Side-chain replacements in an antibody Fv directed at a GreA/GreB N-terminal domain protein

The target is the transcription elongation factor GreA/GreB N-terminal domain-containing protein from the Microgenomates group.

Target sequence: MTQSEKLEQLQAKLKVAEEKLAKAMKEQGEACGDACDWHDNNVYDLATSPTNTYQVFVDDLMREIRDLQKSK

Starting Fv, with heavy and light chains each numbered sequentially: VH: EVQLVESGGGVVQPGRSLRLSCAASGFTFSDFNMHWVRQAPGKGPEWVAVIQYKGGPTHSADSVKGRFTISRDNSFNTLYLQMNSLGPEDTAVYYCARQEYNSPDILENPIIQFWGQGTLVTVSS VL: QSVLTQPPSVSGAPGQRVTISCTGSSSNIGGGKDVHWYQQLPGRAPKLLIFDNILQPSGVPDRFSGSKSGTSASLAITGLQTEDEAYYYCQSIDKSLNQVVFGGGTKVTVL

Co-folded model of the target and the binder:
């Protein structure tokens, strides 16, 4: 696979991941309303929510794209 | 390390009941929707049931509805499947499975990343 | 009969590309529902390979890729290796059944 093809693939994945993140954030806001439980802001619990899961994946893809572009 | 360990399988006669358990470790169990998925010998997986991460909403496949009940005890990190009125068509390996993320809508987009080793249930006369 | 239809088998030589189709309907894939793919080695539980049609969990080789178009999804394996010999299953949600649904599976044979 060429570097150009790899970049295009990563960008397509990033677009999907960003759409999933946006959907998760919207749904989390609607489910929580004004009454979300802020008790014990455990990073472990936050990492398992759909919003946090897709945020980590977006960040990882962005890093992968950045690294690919630097290797030139 | 995420671990899911099923138990309670065995050989039973048609019409009998069986209760499966799944012990979870290596993650915060109460953060995840959980599933049972079964696989008959030589066949693909068949989804059985899901339960929401806080133990509220559940849903089951039509093939087991009214006979099987999924439940959980978050204080003991354990998932259960109560199976009643078993028939030969229920013979399968039963997997405990963790959905990738919390969702109040248990059928929105289940992504199942972690599966246990399975426990064999054989229903024979 | 599976709600999602897969060919029973595909084969290829080492280094080749194989593809596995997953054909659904308007009540699942064609209705905008995402597709996930699982690899099952003999005697083992299924392992998540692709999720949300094209995304990969950490640790899955880049030679596995997914796509979705219309009522169908596809898994591609490039650079086929002997350890890729396994069963592969697609999974989605069916709106009419209100259930999680799996394909019947495809055996990949490495020649």
């Amino acid at each position: 696979m060429t570097q150009s093809e790899k970049l295009e693939q990563l960008q397509a994945k990033l677009k999907v991941a960003e759409e999933k993140l946006a959907k998760a954030m919207k749904e989390q806001g609607e489910a929580c309303g004004d009454a979300c439980d802020w008790h014990d802001n455990n990073v472990y619990d936050l990492a398992t929510s759909p919003t946090n899961t897709y945020q980590v994946f977006v960040d990882d893809l962005m890093r992968e794209i950045r690294d690919l572009q630097k290797s030139k | 390390e995420v671990q899911l360990v099923e138990s309670g399988g065995g050989v039973v006669q048609p019409g009998r009941s069986l209760r499966l358990s799944c012990a979870a470790s290596g993650f915060t169990f109460s953060d995840f929707n959980m599933h049972w998925v079964r696989q008959a010998p030589g066949k693909g997986p068949e989804w059985v049931a899901v339960i929401q991460y806080k133990g509220g909403p559940t849903h089951s496949a039509d093939s087991v509805k009214g006979r099987f009940t999924i439940s959980r005890d978050n204080s003991f990190n354990t998932l259960y499947l109560q199976m009643n009125s078993l028939g030969p068509e229920d013979t399968a390996v039963y997997y405990c499975a963790r959905q990738e993320y919390n969702s109040p809508d248990i059928l929105e987009n289940p992504i199942i990343q972690f599966w246990g080793q399975g426990t064999l249930v054989t229903v024979s006369s | 009969q599976s709600v999602l239809t897969q060919p029973p088998s595909v084969s290829g030589a080492p280094g080749q590309r194989v593809t596995i189709s997953c054909t659904g309907s308007s009540s699942n894939i064609g209705g905008g529902k995402d597709v996930h793919w699982y690899q099952q080695l003999p005697g083992r539980a299924p392992k998540l390979l692709i999720f949300d049609n094209i995304l990969q969990p950490s640790g899955v080789p880049d030679r596995f890729s997914g796509s979705k178009s219309g009522t169908s999804a596809s898994l591609a394996i490039t650079g086929l290796q002997t350890e890729d010999e396994a069963y592969y299953y697609c999974q989605s949600i069916d709106k009419s059944l209100n259930q999680v649904v799996f394909g019947g599976g495809t055996k990949v044979t490495v020649l």

Nothing here has been tested at the bench, and all structures and effects on binding are a model's predictions.

The first candidate, heavy Glu100Gln, is expected to be a stronger binder than the starting design. The glutamate in CDR-H3 only grazes target Thr53, and the glutamine has no stable contact. Elsewhere, heavy Pro104 comes to rest on target Tyr44, and heavy Asp31 no longer lies near the like charge of target Asp45. Shedding a negative charge may suit this acidic stretch of the target. The candidate becomes the incumbent.

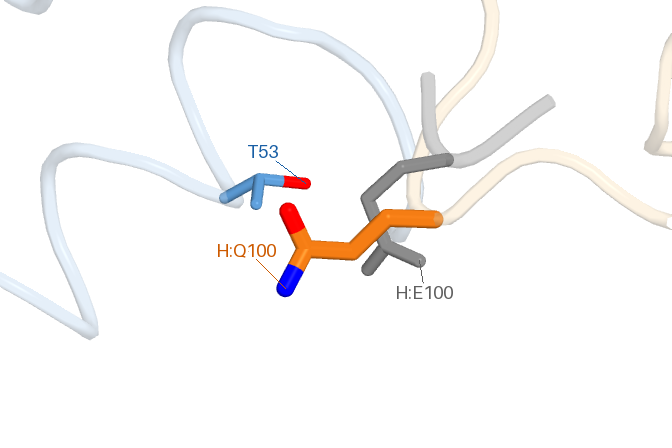
Heavy Glu100Gln near target Thr53, with the old side chain gray, the new one orange and target residues blue, as in all close-ups. Each close-up shows one of several predicted models, with close polar atoms joined by dashes; the text follows the consensus of the predictions, so the two can differ.

With heavy Lys54Ser + heavy Pro104Ala + light Asp52Asn, predicted binding is reduced. Heavy position 54 has no lasting contact in either form, but alanine loses the proline's packing on target Val43 and Tyr44. In CDR-L2, asparagine still lies against target Lys20 and hydrogen-bonds to target Tyr54, yet lacks the charge for the aspartate's salt bridge to Lys20. Either loss could matter, and the incumbent stays.

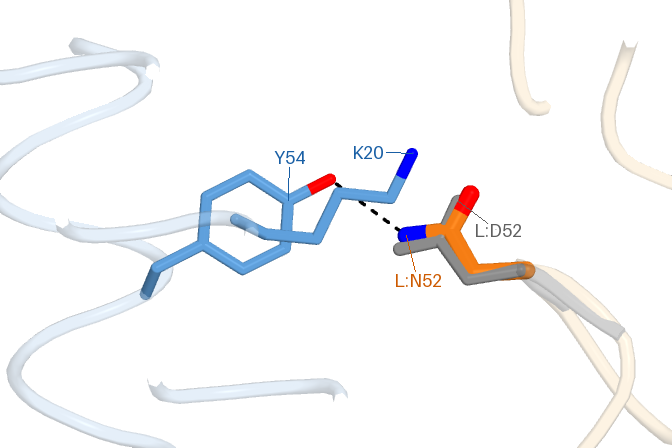
Light Asp52Asn with target Lys20 and Tyr54.

Heavy Asn102Asp is expected to be a weaker binder. The CDR-H3 asparagine packs on target Val43 and shares a backbone hydrogen bond with target Thr48. Aspartate instead packs against and hydrogen-bonds to target His39, while heavy Pro104 leaves target Tyr44. Although the two side chains have nearly the same shape, the added charge appears to draw the loop into a less favorable position.

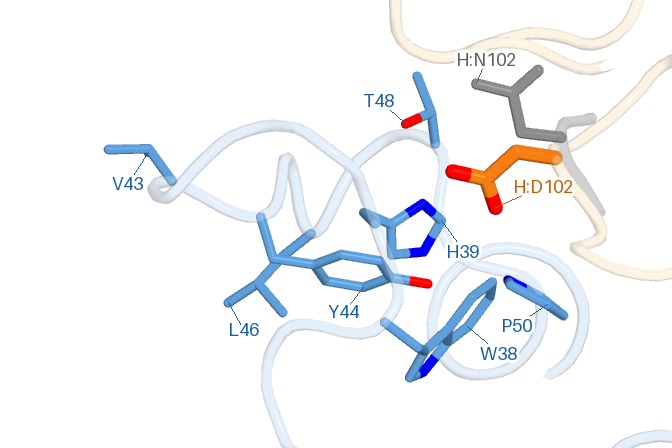
Heavy Asn102Asp among target residues including His39, Val43, Tyr44 and Thr48.

Light Asp34Tyr + light Phe51Leu + light Leu55Ser greatly reduces predicted binding. In the incumbent, light Asp34 forms a salt bridge with target Lys20, the framework residue light Phe51 packs on target Phe57, and light Leu55 covers target Lys13, Val16 and Phe57. The candidate cannot be placed reliably, so its contacts are unknown. Removing a charge pair and shrinking the hydrophobic surface together may simply cost too much.

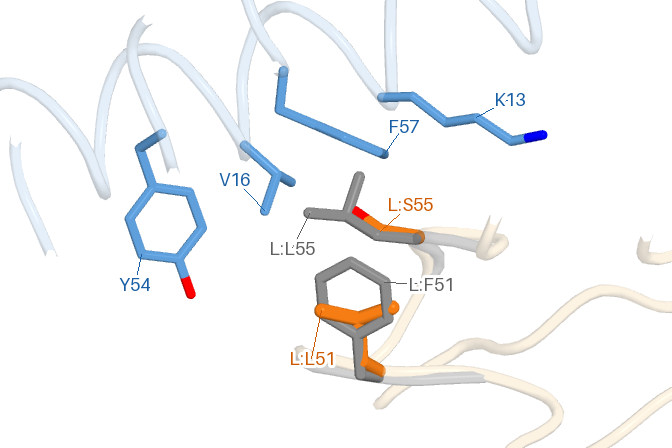
Light Leu55Ser and Phe51Leu, laid onto the incumbent's pose, with target Lys13, Val16, Tyr54 and Phe57.

Light Leu55Ile alone is expected to be a much weaker binder. Isoleucine keeps the contact with target Val16 but loses Lys13 and Phe57. Heavy Tyr101 also loses its hydrogen bond to target Tyr54, while heavy Asp31 gains packing on target Leu46. Since the two isomers are similarly hydrophobic, shape is the likely cause: branching next to the backbone seems to prevent isoleucine from spanning the helical surface as leucine does.

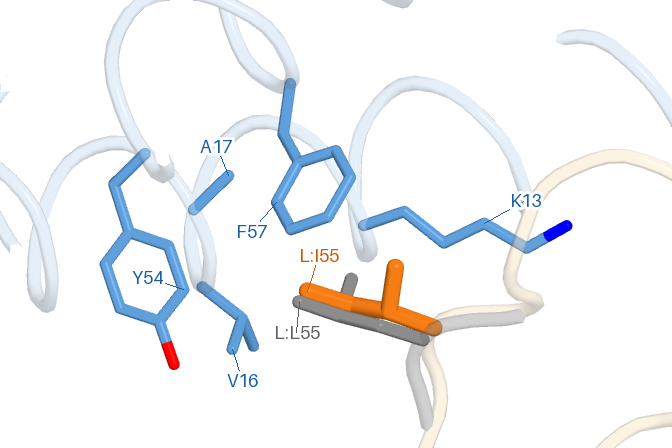
Light Leu55Ile with target Lys13, Val16, Ala17, Tyr54 and Phe57.

For heavy Asp31Gly + light Phe51Met + light Leu55Tyr, predicted binding is sharply reduced, and no dependable pose emerges. Heavy Asp31 only brushes target Leu46 and Thr48 in the incumbent, whereas the light-chain residues provide the packing around target Val16 and Phe57. Exchanging a ring for a flexible chain and a leucine for a bulky ring may spoil that fit, though the individual effects cannot be separated.

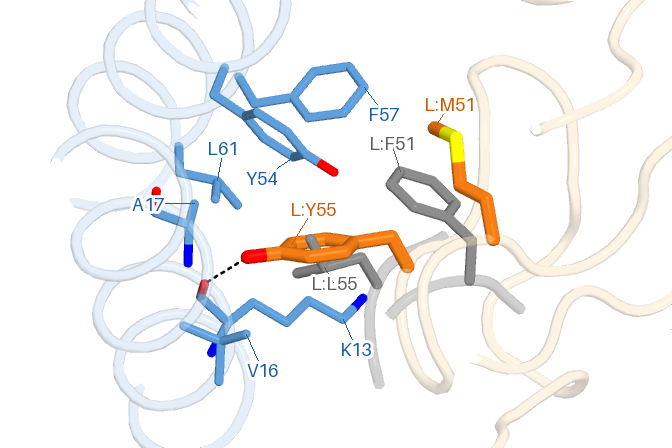
Light Leu55Tyr and Phe51Met with target residues including Lys13, Val16 and Phe57.

Predicted binding is improved by heavy Asp31Pro, which is carried forward. The CDR-H1 aspartate makes glancing contact with target Leu46 and Thr48, and the proline only with Thr48, so added contact does not explain the gain. Proline may help by stiffening the loop or by removing another negative charge near the target's acidic residues.

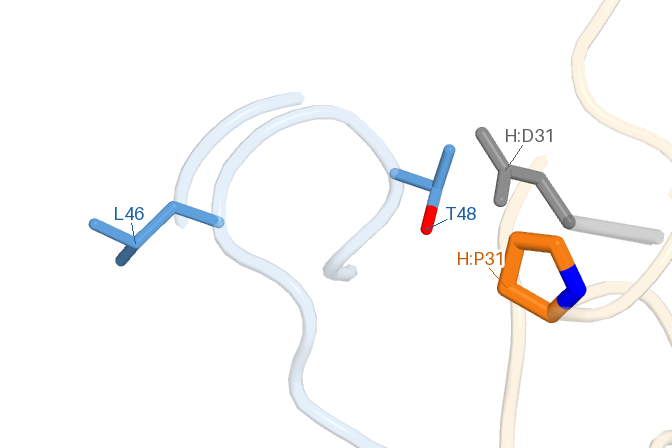
Heavy Asp31Pro beside target Leu46 and Thr48.

Heavy Gln100Met is expected to be a stronger binder and becomes the incumbent. By this stage the glutamine packs on target Thr53, and methionine does the same. A nonpolar side chain plausibly suits the threonine's methyl group and costs less to shield from water. That reading fits the whole progression from glutamate through glutamine to methionine.

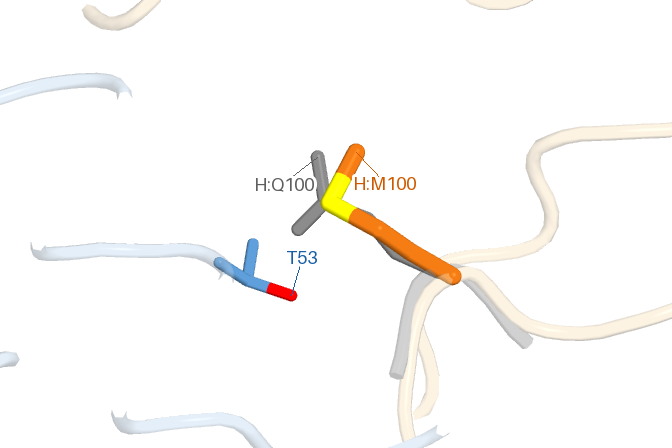
Heavy Gln100Met against target Thr53.

With heavy Gln99Arg + light Ile54Val + light Gln99Glu, predicted binding is improved, and all three replacements are kept. Position 99 has no stable target contact in either chain, before or after. In CDR-L2, valine retains target Val16 but gives up the isoleucine's packing on Ala12 and Lys13.

The heavy chain adjusts as well. Heavy Pro31 moves from target Thr48 to Leu46, and heavy Asn102 gains packing on target Val43 and a hydrogen bond to the backbone of target Ser49. Heavy Tyr101 loses its hydrogen bond to target Tyr54, and heavy Glu108 its salt bridge to target Lys23. Better seating of CDR-H3 may account for the gain, but no single replacement can be credited.

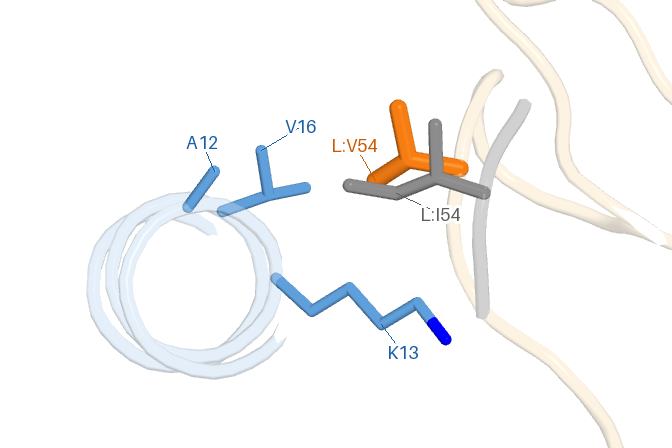
Light Ile54Val with target Ala12, Lys13 and Val16.

Heavy Phe32Gln + heavy Asn109Gln + light Pro57Ser is expected to be a weaker binder. Glutamine at heavy 32 merely skims target Thr48, on which the phenylalanine packs. Also gone are the faint contacts of heavy Asn109 with target Lys20 and Tyr54, and of light Pro57 with target Phe57. Heavy Asn102 loses its packing on Thr48 and its bond to target Ser49. The polar contacts of heavy Tyr101 and Glu108 return, but apparently do not make up for the looser hold around Thr48.

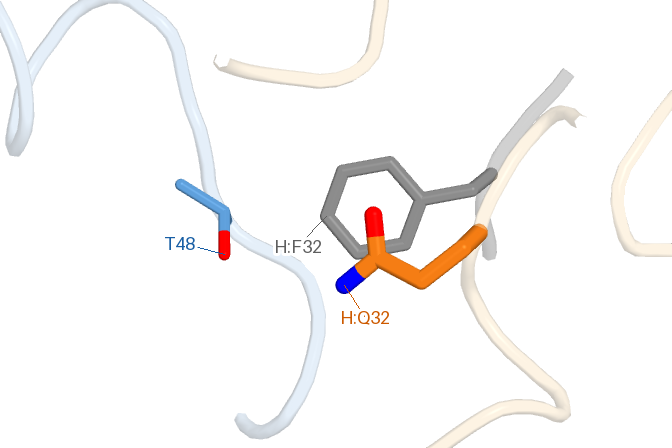
Heavy Phe32Gln beside target Thr48.

Heavy Tyr53His reduces predicted binding. The CDR-H2 tyrosine packs on target Trp38, while the smaller, more polar histidine only grazes target Asn42 and Val43. Heavy Asn102 lets go of target Val43 and Ser49, heavy Pro31 slips from target Leu46 back to Thr48, and the heavy Tyr101 and Glu108 interactions reappear. A large aromatic ring against the tryptophan may help hold the neighboring loops in place.

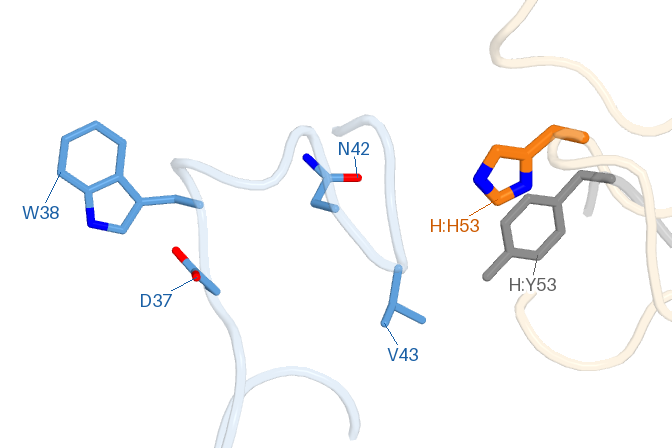
Heavy Tyr53His with target Asp37, Trp38, Asn42 and Val43.

Predicted binding is also reduced for heavy Tyr53Val + heavy Asn102Met + heavy Ser103Phe. Valine makes no steady contact, and phenylalanine trades the serine's slight touch on target Trp38 for one on Pro50. Methionine keeps the backbone hydrogen bond to target Thr48 and packs on Tyr44, Thr48 and Ser49, but loses the asparagine's packing on Trp38 and Val43 and its other hydrogen bonds to Thr48 and Ser49. Heavy Pro31 also leaves target Leu46. The added hydrophobic bulk seems a poor substitute for these specific contacts.

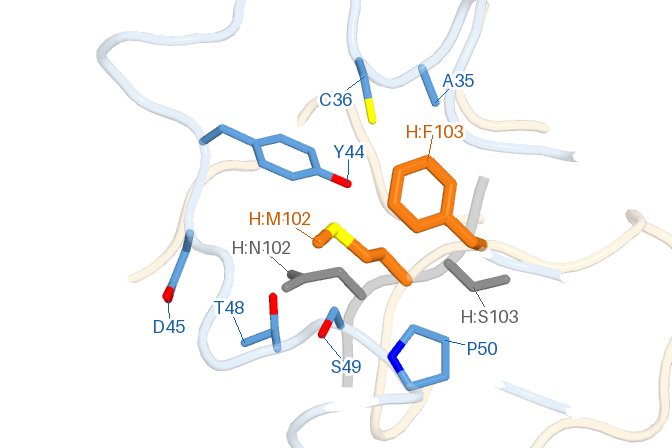
Heavy Asn102Met and Ser103Phe with target residues including Tyr44, Thr48, Ser49 and Pro50.

Heavy Ser103Thr is expected to be a weaker binder. Serine only just reaches target Trp38, and threonine has no lasting contact. The surrounding changes repeat those seen with heavy Tyr53His, including the separation of heavy Asn102 from target Val43 and Ser49. The extra methyl group may therefore act by altering the conformation of CDR-H3.

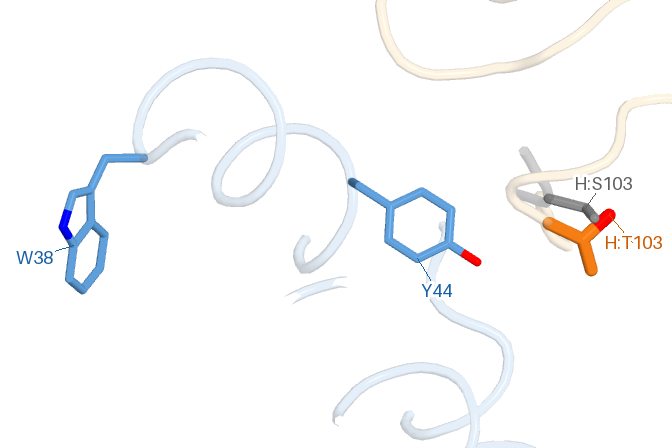
Heavy Ser103Thr near target Trp38 and Tyr44.

Light Val54His is expected to be a far weaker binder. Valine packs on target Val16, whereas histidine finds no stable partner, and heavy Asn102 again loses its bond to target Ser49. Both isoleucine and valine make the Val16 contact, which suggests that this site prefers an aliphatic side chain to a polar ring.

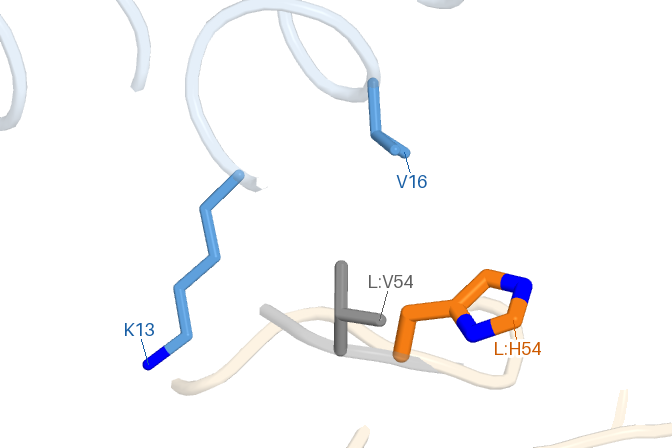
Light Val54His with target Lys13 and Val16.

With light Asp52Trp, predicted binding is greatly reduced. Tryptophan packs on target Lys20, Tyr54 and Phe57, but forfeits the aspartate's salt bridge to Lys20 and hydrogen bond to Tyr54. The Fv shifts, pulling light Leu55 off target Val16 and costing heavy Asn102 its packing on target Thr48 and its bond to Ser49. The ring is probably too large, and, like the earlier asparagine, it cannot pair with the lysine's charge.

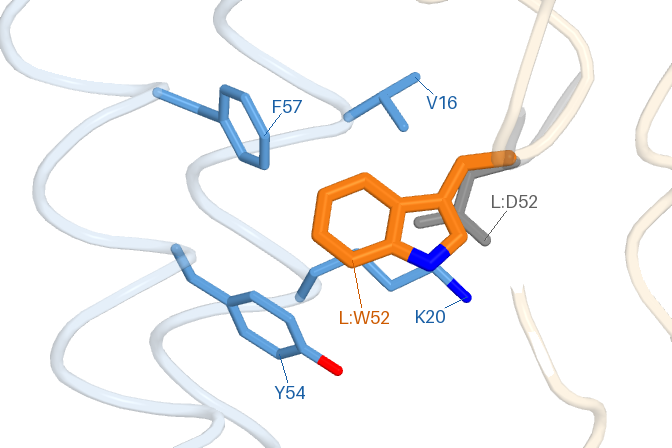
Light Asp52Trp with target Val16, Lys20, Tyr54 and Phe57.

Heavy Tyr53Leu + heavy Ser103Arg + light Phe51Tyr is expected to be a much weaker binder, and its placement is too uncertain to assign contacts. The heavy-chain replacements alter residues that meet target Trp38, while the light-chain one adds a hydroxyl to the ring that packs on target Phe57. Disturbance at either site could be responsible.

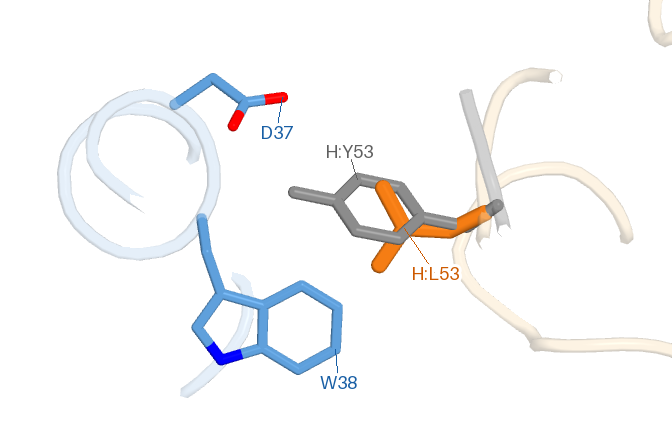
Heavy Tyr53Leu, laid onto the incumbent's pose, with target Asp37 and Trp38.

The best design overall is thus the incumbent, carrying heavy Asp31Pro + heavy Gln99Arg + heavy Glu100Met + light Ile54Val + light Gln99Glu. Its interface is modelled with confidence, and its predicted binding is much improved over the start.

Final sequence: VH: EVQLVESGGGVVQPGRSLRLSCAASGFTFSPFNMHWVRQAPGKGPEWVAVIQYKGGPTHSADSVKGRFTISRDNSFNTLYLQMNSLGPEDTAVYYCARRMYNSPDILENPIIQFWGQGTLVTVSS VL: QSVLTQPPSVSGAPGQRVTISCTGSSSNIGGGKDVHWYQQLPGRAPKLLIFDNVLQPSGVPDRFSGSKSGTSASLAITGLQTEDEAYYYCQSIDKSLNEVVFGGGTKVTVL

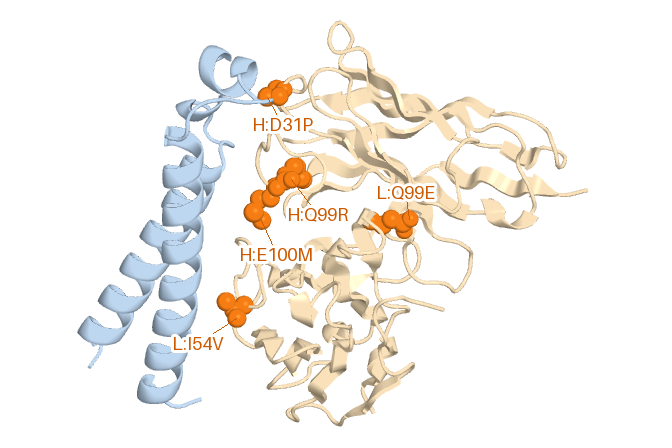
The final complex, with the target pale blue, the binder pale orange and side chains that differ from the start as orange spheres.

On the target's helical face, the predictions favor closely fitted nonpolar side chains bordered by acidic ones. Light Leu55 packs on target Lys13, Val16 and Ala17, a small aliphatic residue at light 54 meets Val16, and light Phe51 lies on target Phe57. Light Asp34 and Asp52 pair with target Lys20, and Asp52 also bonds to target Tyr54. Light Asp62 with target Lys6, and light Gln56 with target Lys13, add polar contacts whose importance is untested.

Around the target's loop, the predictions favor heavy Tyr53 against target Trp38, a neutral heavy Asn102 bonding to target Thr48 and Ser49, and a small serine at heavy 103. Heavy Pro31, Phe32 and Met100 supply nonpolar packing on target Leu46, Thr48 and Thr53, respectively. Heavy Tyr101 covers target Pro50, Thr53 and Tyr54, while heavy Pro104 rests on target Trp38 and heavy Lys54 pairs with target Asp37.

The predictions argue against negative charge at heavy 31, 100 and 102, against tryptophan at light 52 or histidine at light 54, and against assuming that conservative replacements are safe, as isoleucine at light 55 and threonine at heavy 103 illustrate.